The starting design is a 69-residue minibinder that lays two helices, and the loop between them, against dihydrodipicolinate reductase from Rhodobacterales.

Target sequence: MRQIALMIAVSCAVSPLWAAEWRVLSGEEVQAALEGRKLVYGNGAWQELRASGRTLYNAGQDSWGHWGVRDGKYCSTWPPSDLWACYVLESDGEALRFTGKSGDVTTGRYADE

Starting binder sequence: QLSPEEQLKLMNKEVDKALKNKDYSKKTIKKLMKMMKKYEEDGGEVQPNSGYHKFIRGLRELMKKHAQQ

Co-folded model of the target and the binder:
């Protein structure tokens, strides 16, 4: 008679303590994080994202475009371009991180704090 | 074969040359639009890339001048 040894591995998975974690935002969370807000980027450029779907980018001079959420991503287009560039948006609770389709990452912080 | 970064530098060189030479032709605008589309298709960073927005402003100026002829 073979004895069946039931091996119950009690694994206490201890997550790393107090690590800052980036969380991917859903489409509704992207809208809430950006609508009516102003962001500052590491290069000193800033951006306003208006509830109307208008957006103003400034790195010394104004550049107007349109923004929205598509398929859970932040997207923008800057006429005369008719292509929408879309980014996965993540938050760590204080900052926003934009990841483009090439994998490039840009971090923005709220300018109103 | 150019990287998106190299493409953007060329785009800005060409738009600046067109503005300096007052070349507001439809042919030049179409050329710049094609370059822009390829940059975007190749995954070139659009936002928050200040170099891209410099190009967009230059292209808008060319189109404005073209429309005023």
């Amino acid at each position: 008679m073979r004895q069946i040894a039931l091996m119950i591995a009690v694994s206490c998975a201890v997550s790393p303590l107090w690590a800052a974690e980036w969380r991917v935002l859903s489409g509704e969370e992207v809208q809430a994080a950006l609508e009516g807000r102003k962001l500052v980027y590491g290069n000193g450029a800033w951006q306003e994202l208006r509830a109307s779907g208008r957006t103003l980018y400034n790195a010394g001079q104004d550049s107007w475009g349109h923004w929205g959420v598509r398929d859970g991503k932040y997207c923008s287009t800057w006429p005369p371009s008719d292509l929408w560039a879309c980014y996965v948006l993540e938050s760590d609770g204080e900052a926003l991180r934009f990841t483009g389709k090439s994998g490039d990452v840009t971090t923005g912080r709220y300018a109103d704090e | 074969q150019l990287s998106p970064e190299e493409q953007l530098k060329l785009m800005n060189k060409e738009v600046d040359k067109a503005l300096k030479n007052k070349d507001y032709s439809k042919k030049t605008i179409k050329k710049l639009m094609k370059m822009m589309k390829k940059y975007e298709e190749d995954g070139g960073e659009v936002q928050p890339n200040s170099g891209y927005h410099k190009f967009i402003r230059g292209l808008r100026e060319l189109m404005k001048k073209h429309a005023q002829q």

The binder's second and third helices flank a target loop running from W78 to L83, while its connecting loop crosses target strands bearing Y41, Y57, Y74 and Y87. All structures and effects on binding described here are computed, and none is measured. Each step mutates the best design so far and is compared with it.

The first step is R60Y, in the binder's third helix, where arginine hydrogen-bonds to the backbone of target W64 and P79. The mutation is expected to lower affinity and is dropped. Tyrosine rests on target P80 but makes neither bond, suggesting that ring packing is a poor substitute for arginine's long reach and polar tip.

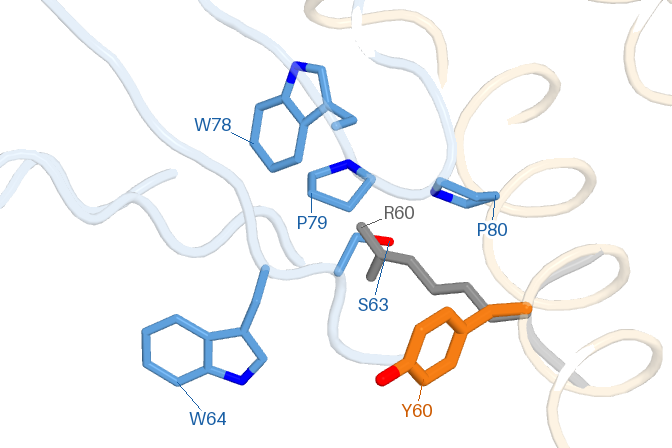
R60Y near target W64, P79 and P80, with the old side chain gray, the new one orange and target residues blue. Throughout, dashed lines are the polar contacts of just the one model drawn; a bond that most other predictions lack is treated as absent in the text.

Q47G removes a side chain from the binder's loop. This glutamine hydrogen-bonds to the target's Q47, Y74 and S76, lies against Y74 and W78, and bonds through its backbone to Y87. For Q47G, predicted binding is higher, and the glycine is kept. The backbone bond survives, while binder E45 gains a hydrogen bond to target Y87 and binder K37 a salt bridge with target D82. Glycine may let the loop settle in a way that outweighs the lost contacts.

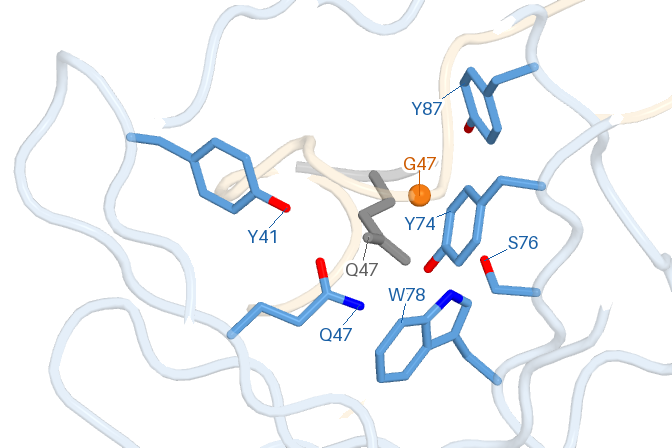
Q47G in the binder, with target Q47, Y74, S76, W78 and Y87.

In the binder's second helix, M36 leans on target S81. Consider M36Q, which tends to worsen modelled binding and is set aside. Glutamine still touches S81 and adds a hydrogen bond to the target's W78 backbone, but the new bonds from binder K37 and E45 disappear. Methionine's flexible, nonpolar chain probably fits better here.

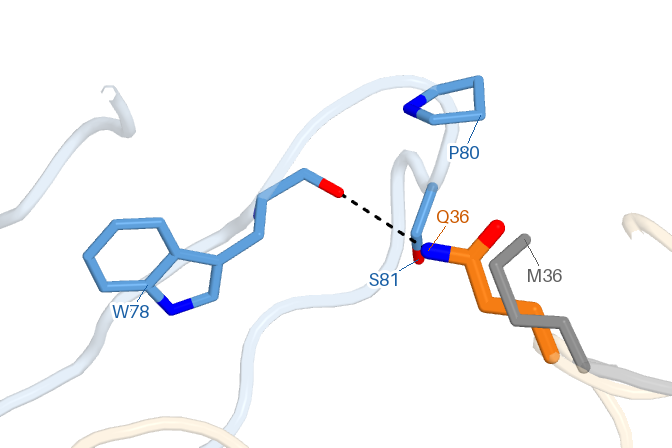
M36Q beside target W78, P80 and S81.

V46I lengthens a binder loop residue that touches target L83. In the models, it appears to compromise binding, so valine stays. Isoleucine reaches both L83 and A85 of the target, and the contacts do not explain the setback.

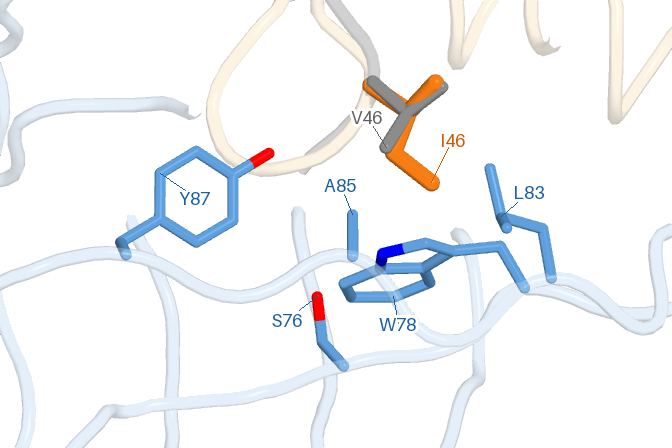
V46I with target L83, A85 and Y87.

Binder Y52, in the third helix, lies against target W78 and hydrogen-bonds to S81. Should Y52I be made, recognition of the target is predicted to deteriorate sharply, and the mutation is discarded. Isoleucine finds no lasting contact, presumably because it lacks both the broad ring and the hydroxyl.

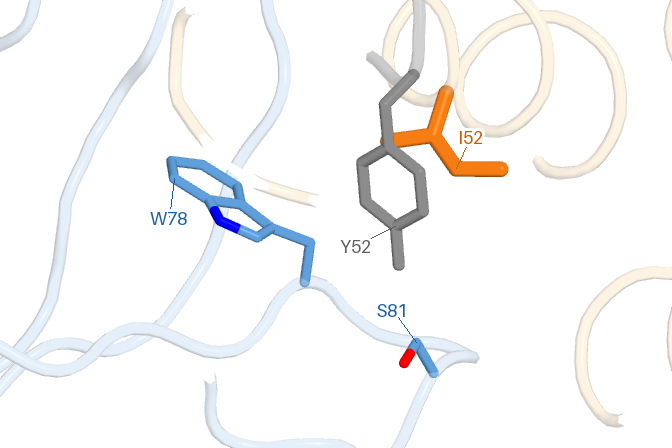
Y52I opposite target W78 and S81.

Through L59W, a third-helix leucine that touches target P80 becomes much bulkier. The binder's computed affinity falls steeply, and leucine is retained. The complex can no longer be modelled reliably, so crowding at P80 is only a plausible guess.

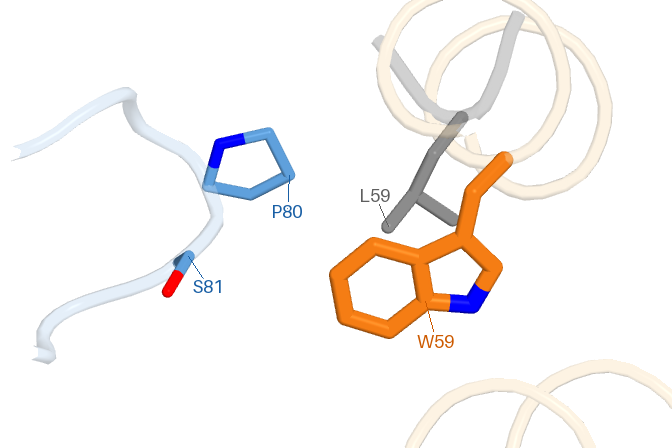
L59W near target P80 and S81.

M36G strips away the binder side chain that meets target S81. It is expected to lower affinity greatly and is not adopted. Glycine makes no persistent contact, and binder M33 loses its hold on target P80. Lost packing and a less stable helix may both contribute.

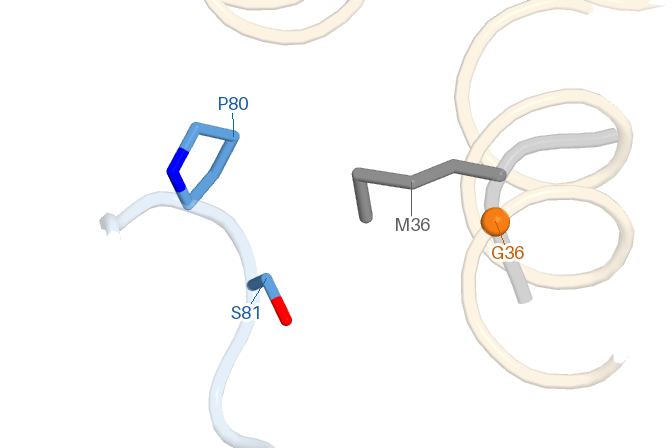
M36G with target P80 and S81.

Further along that binder helix, E40 hydrogen-bonds to target S81 and lies against L83. For E40P, predicted binding is far lower, and glutamate remains. No dependable binding arrangement emerges. Proline cannot supply the side-chain hydrogen bond and may also distort the helix.

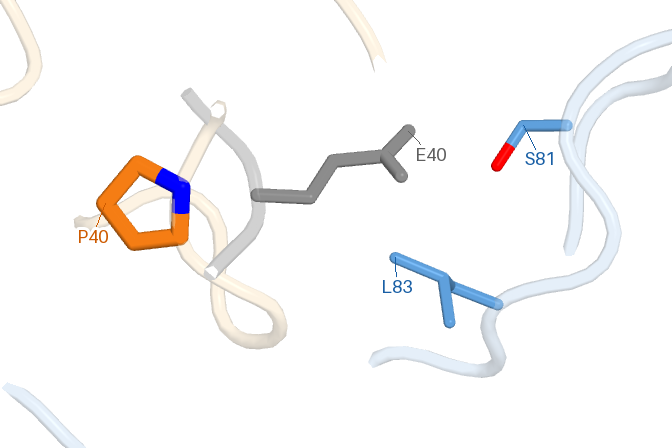
E40P near target S81 and L83.

At the start of the binder's third helix, S50 makes a backbone hydrogen bond to target Y57. Consider S50P, which tends to improve modelled binding and joins the best design so far. Proline gives up that bond and nestles against target A59. Its ring is often well suited to a helix's first turn, so it may steady the backbone, although a few contacts are lost elsewhere, including binder Y52's bond to target S81.

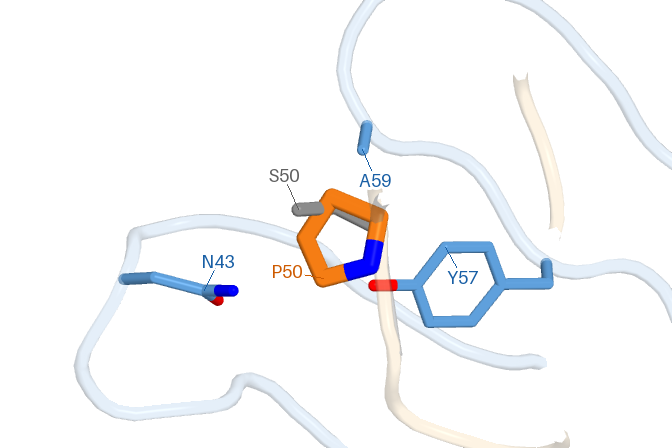
S50P with target N43, Y57 and A59.

The next step tries V46I on this new background, where the binder's valine only grazes target A85 and Y87. The calculation indicates that it compromises binding, and valine is again kept. Isoleucine makes firmer contact with A85, so the cause remains unclear, though its extra bulk may hinder the loop from settling.

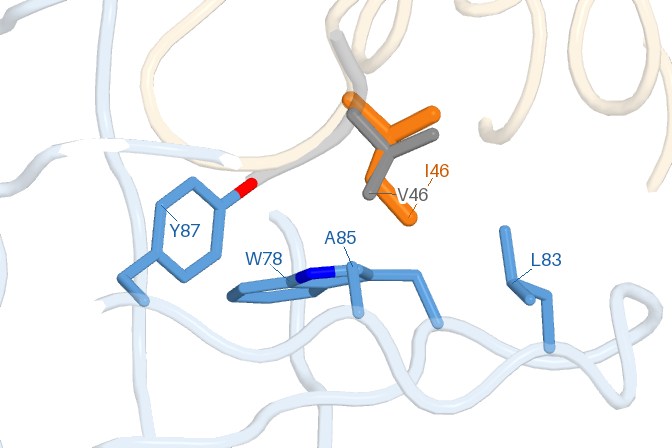
V46I among target W78, L83, A85 and Y87.

E61K reverses the charge of a third-helix binder residue with no regular target contact. Should it be made, recognition is predicted to continue essentially unaltered, and it is not carried forward. Lysine also stays clear of the target, which likely explains the indifference.

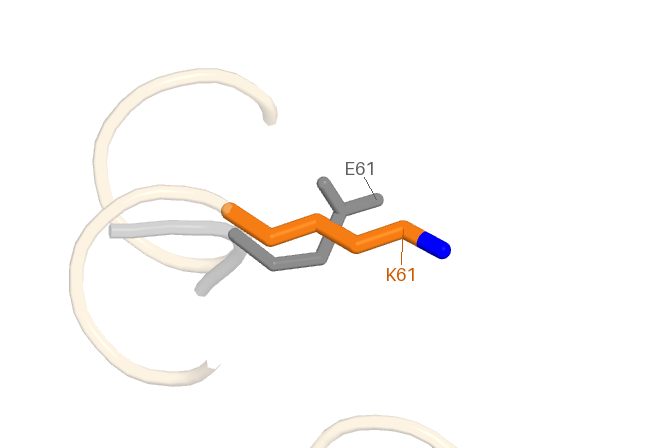
E61K, with no target residue close enough to be drawn.

Through M36V, the binder methionine against target S81 becomes short and branched. Computed affinity falls markedly, and methionine stays. Valine keeps no stable contact, and binder R60 loses its bond to the target's W64 backbone. Nonpolar character alone seems insufficient without methionine's reach.

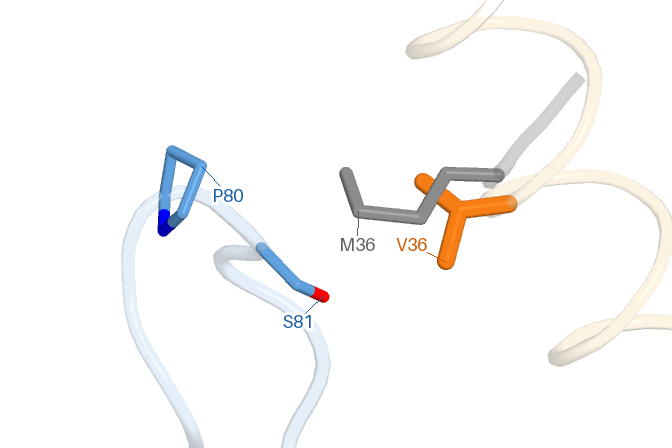
M36V facing target P80 and S81.

Y52E puts an acid in place of the binder ring that rests on target W78. It is expected to lower affinity severely and is rejected. Glutamate touches W78 and hydrogen-bonds to target S63, but the binder shifts, losing its G47 backbone bond to target Y87 and its M33 contact with P80. Together with the isoleucine result, this suggests that the position needs an aromatic face.

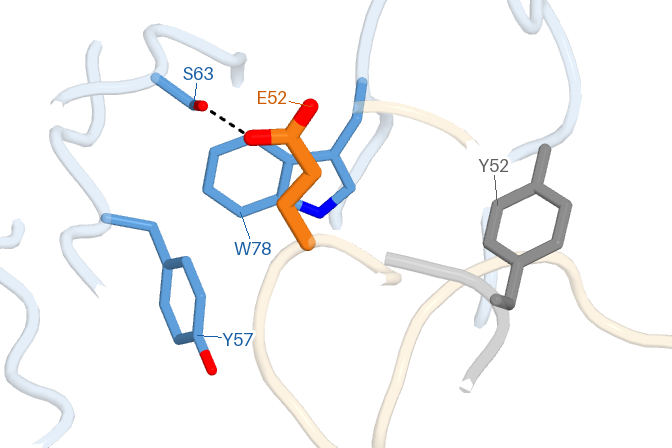
Y52E with target Y57, S63 and W78, the old binder laid onto the new pose.

M36H offers a ring in place of the binder methionine touching target S81. For this mutation, predicted binding is much lower, and it is left behind. Histidine meets target L83 instead, while binder E40 trades its S81 bond for a salt bridge with target K101. Like the other replacements, it seems unable to reproduce methionine's long, pliable, nonpolar fit.

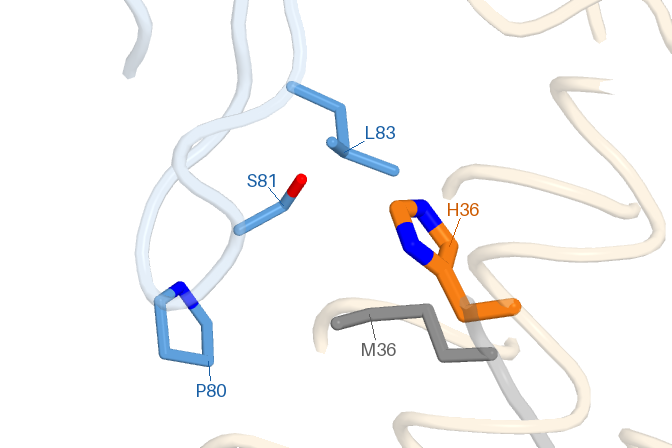
M36H with target P80, S81 and L83.

In the binder's loop, P48 sits on target Y87 and T106. Consider P48F, which tends to improve modelled binding and is carried forward. Phenylalanine keeps both partners and adds target Y41, Y74 and F98, while binder Y52 regains its bond to target S81. The larger side chain probably fills an aromatic pocket that proline only partly covers.

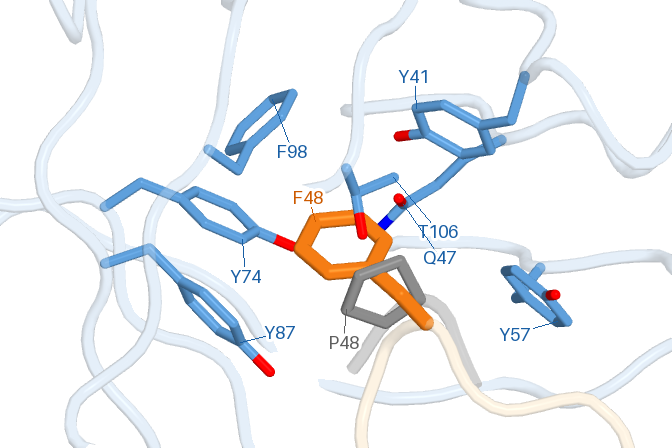
P48F among target Y41, Y74, Y87, F98 and T106.

Binder R57, in the third helix, lies along target Q61 and hydrogen-bonds to S63. In the models, R57K appears to be neutral, so arginine stays. Lysine keeps the Q61 contact and moves its hydrogen bond there, one polar interaction apparently standing in for the other.

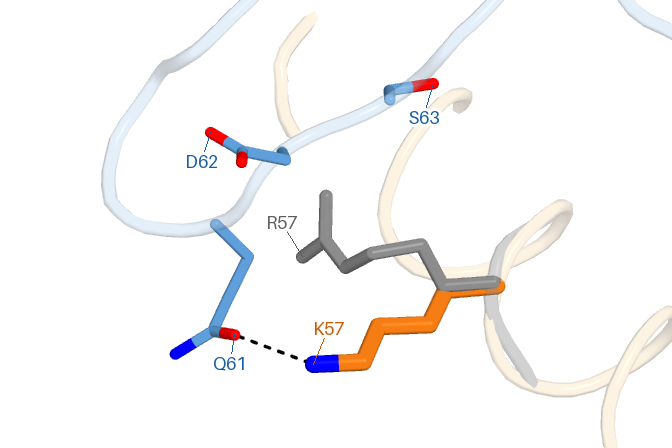
R57K beside target Q61, D62 and S63.

G47P stiffens the binder's loop where glycine's backbone bonds to target Y87. Should it be made, recognition is predicted to deteriorate, and glycine is retained. Proline touches target W78 and Y87, but the backbone bond vanishes, as do binder E45's contacts with Y87. Proline has no amide hydrogen to donate, and both it and glutamine may restrict the loop more than suits this surface.

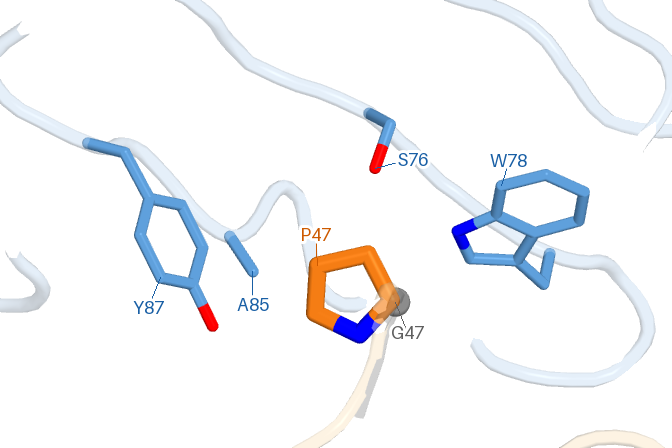
G47P with target S76, W78, A85 and Y87.

Through N49M, a binder loop residue that just brushes target Y57 turns nonpolar. Computed affinity holds about steady, and asparagine stays. Methionine finds no consistent partner, so this side chain probably contributes little.

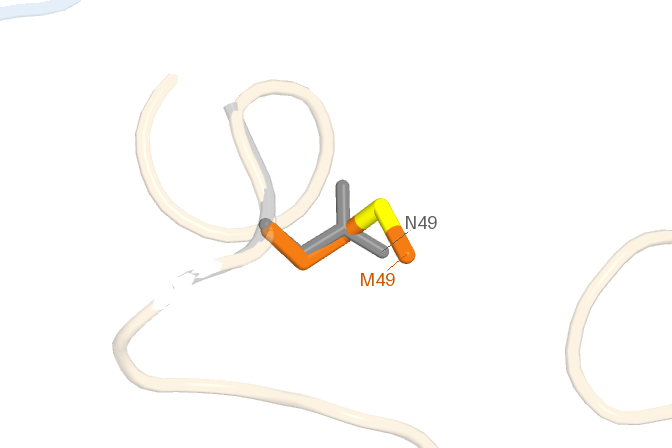
N49M, with no target residue near enough to be shown.

F48M replaces the binder ring lodged among target Y41, Y74, Y87, F98 and T106. It is expected to leave affinity roughly intact, and phenylalanine is kept. Methionine reaches all of these but Y74, suggesting that the pocket rewards nonpolar bulk without requiring a ring.

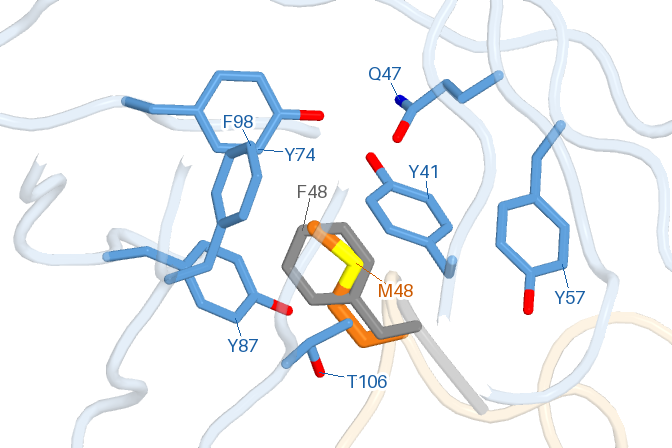
F48M among target Y41, Y74, Y87, F98 and T106.

The best design overall combines Q47G, S50P and P48F. It is predicted to bind far better than the starting design, and its interface is modelled with confidence.

Final binder sequence: QLSPEEQLKLMNKEVDKALKNKDYSKKTIKKLMKMMKKYEEDGGEVGFNPGYHKFIRGLRELMKKHAQQ

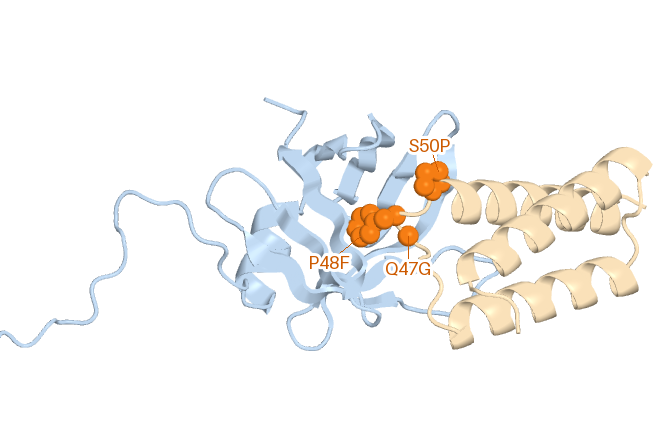
The final complex, with the target pale blue, the binder pale orange and the side chains that differ from the start as orange spheres.

Against this target, the predictions favor a binder loop with a large nonpolar residue at 48, phenylalanine or methionine, in the pocket lined by target Y41, Y87, F98 and T106. Beside it they favor glycine at 47, bonding through its backbone to target Y87, valine over isoleucine at 46, and proline at 50 against target A59.

Around the target's W78 to L83 loop, they favor the binder's original side chains: flexible methionine at 36, glutamate at 40 for target S81, tyrosine at 52 for W78, leucine at 59 for P80, and arginine at 60 for the backbone of W64 and P79. Binder position 57 accepts arginine or lysine, and positions 49 and 61 tolerate the changes tried. The predictions argue against proline at 40 or 47, tryptophan at 59, and any tested replacement of binder M36, Y52 or R60, even one that adds a contact of its own.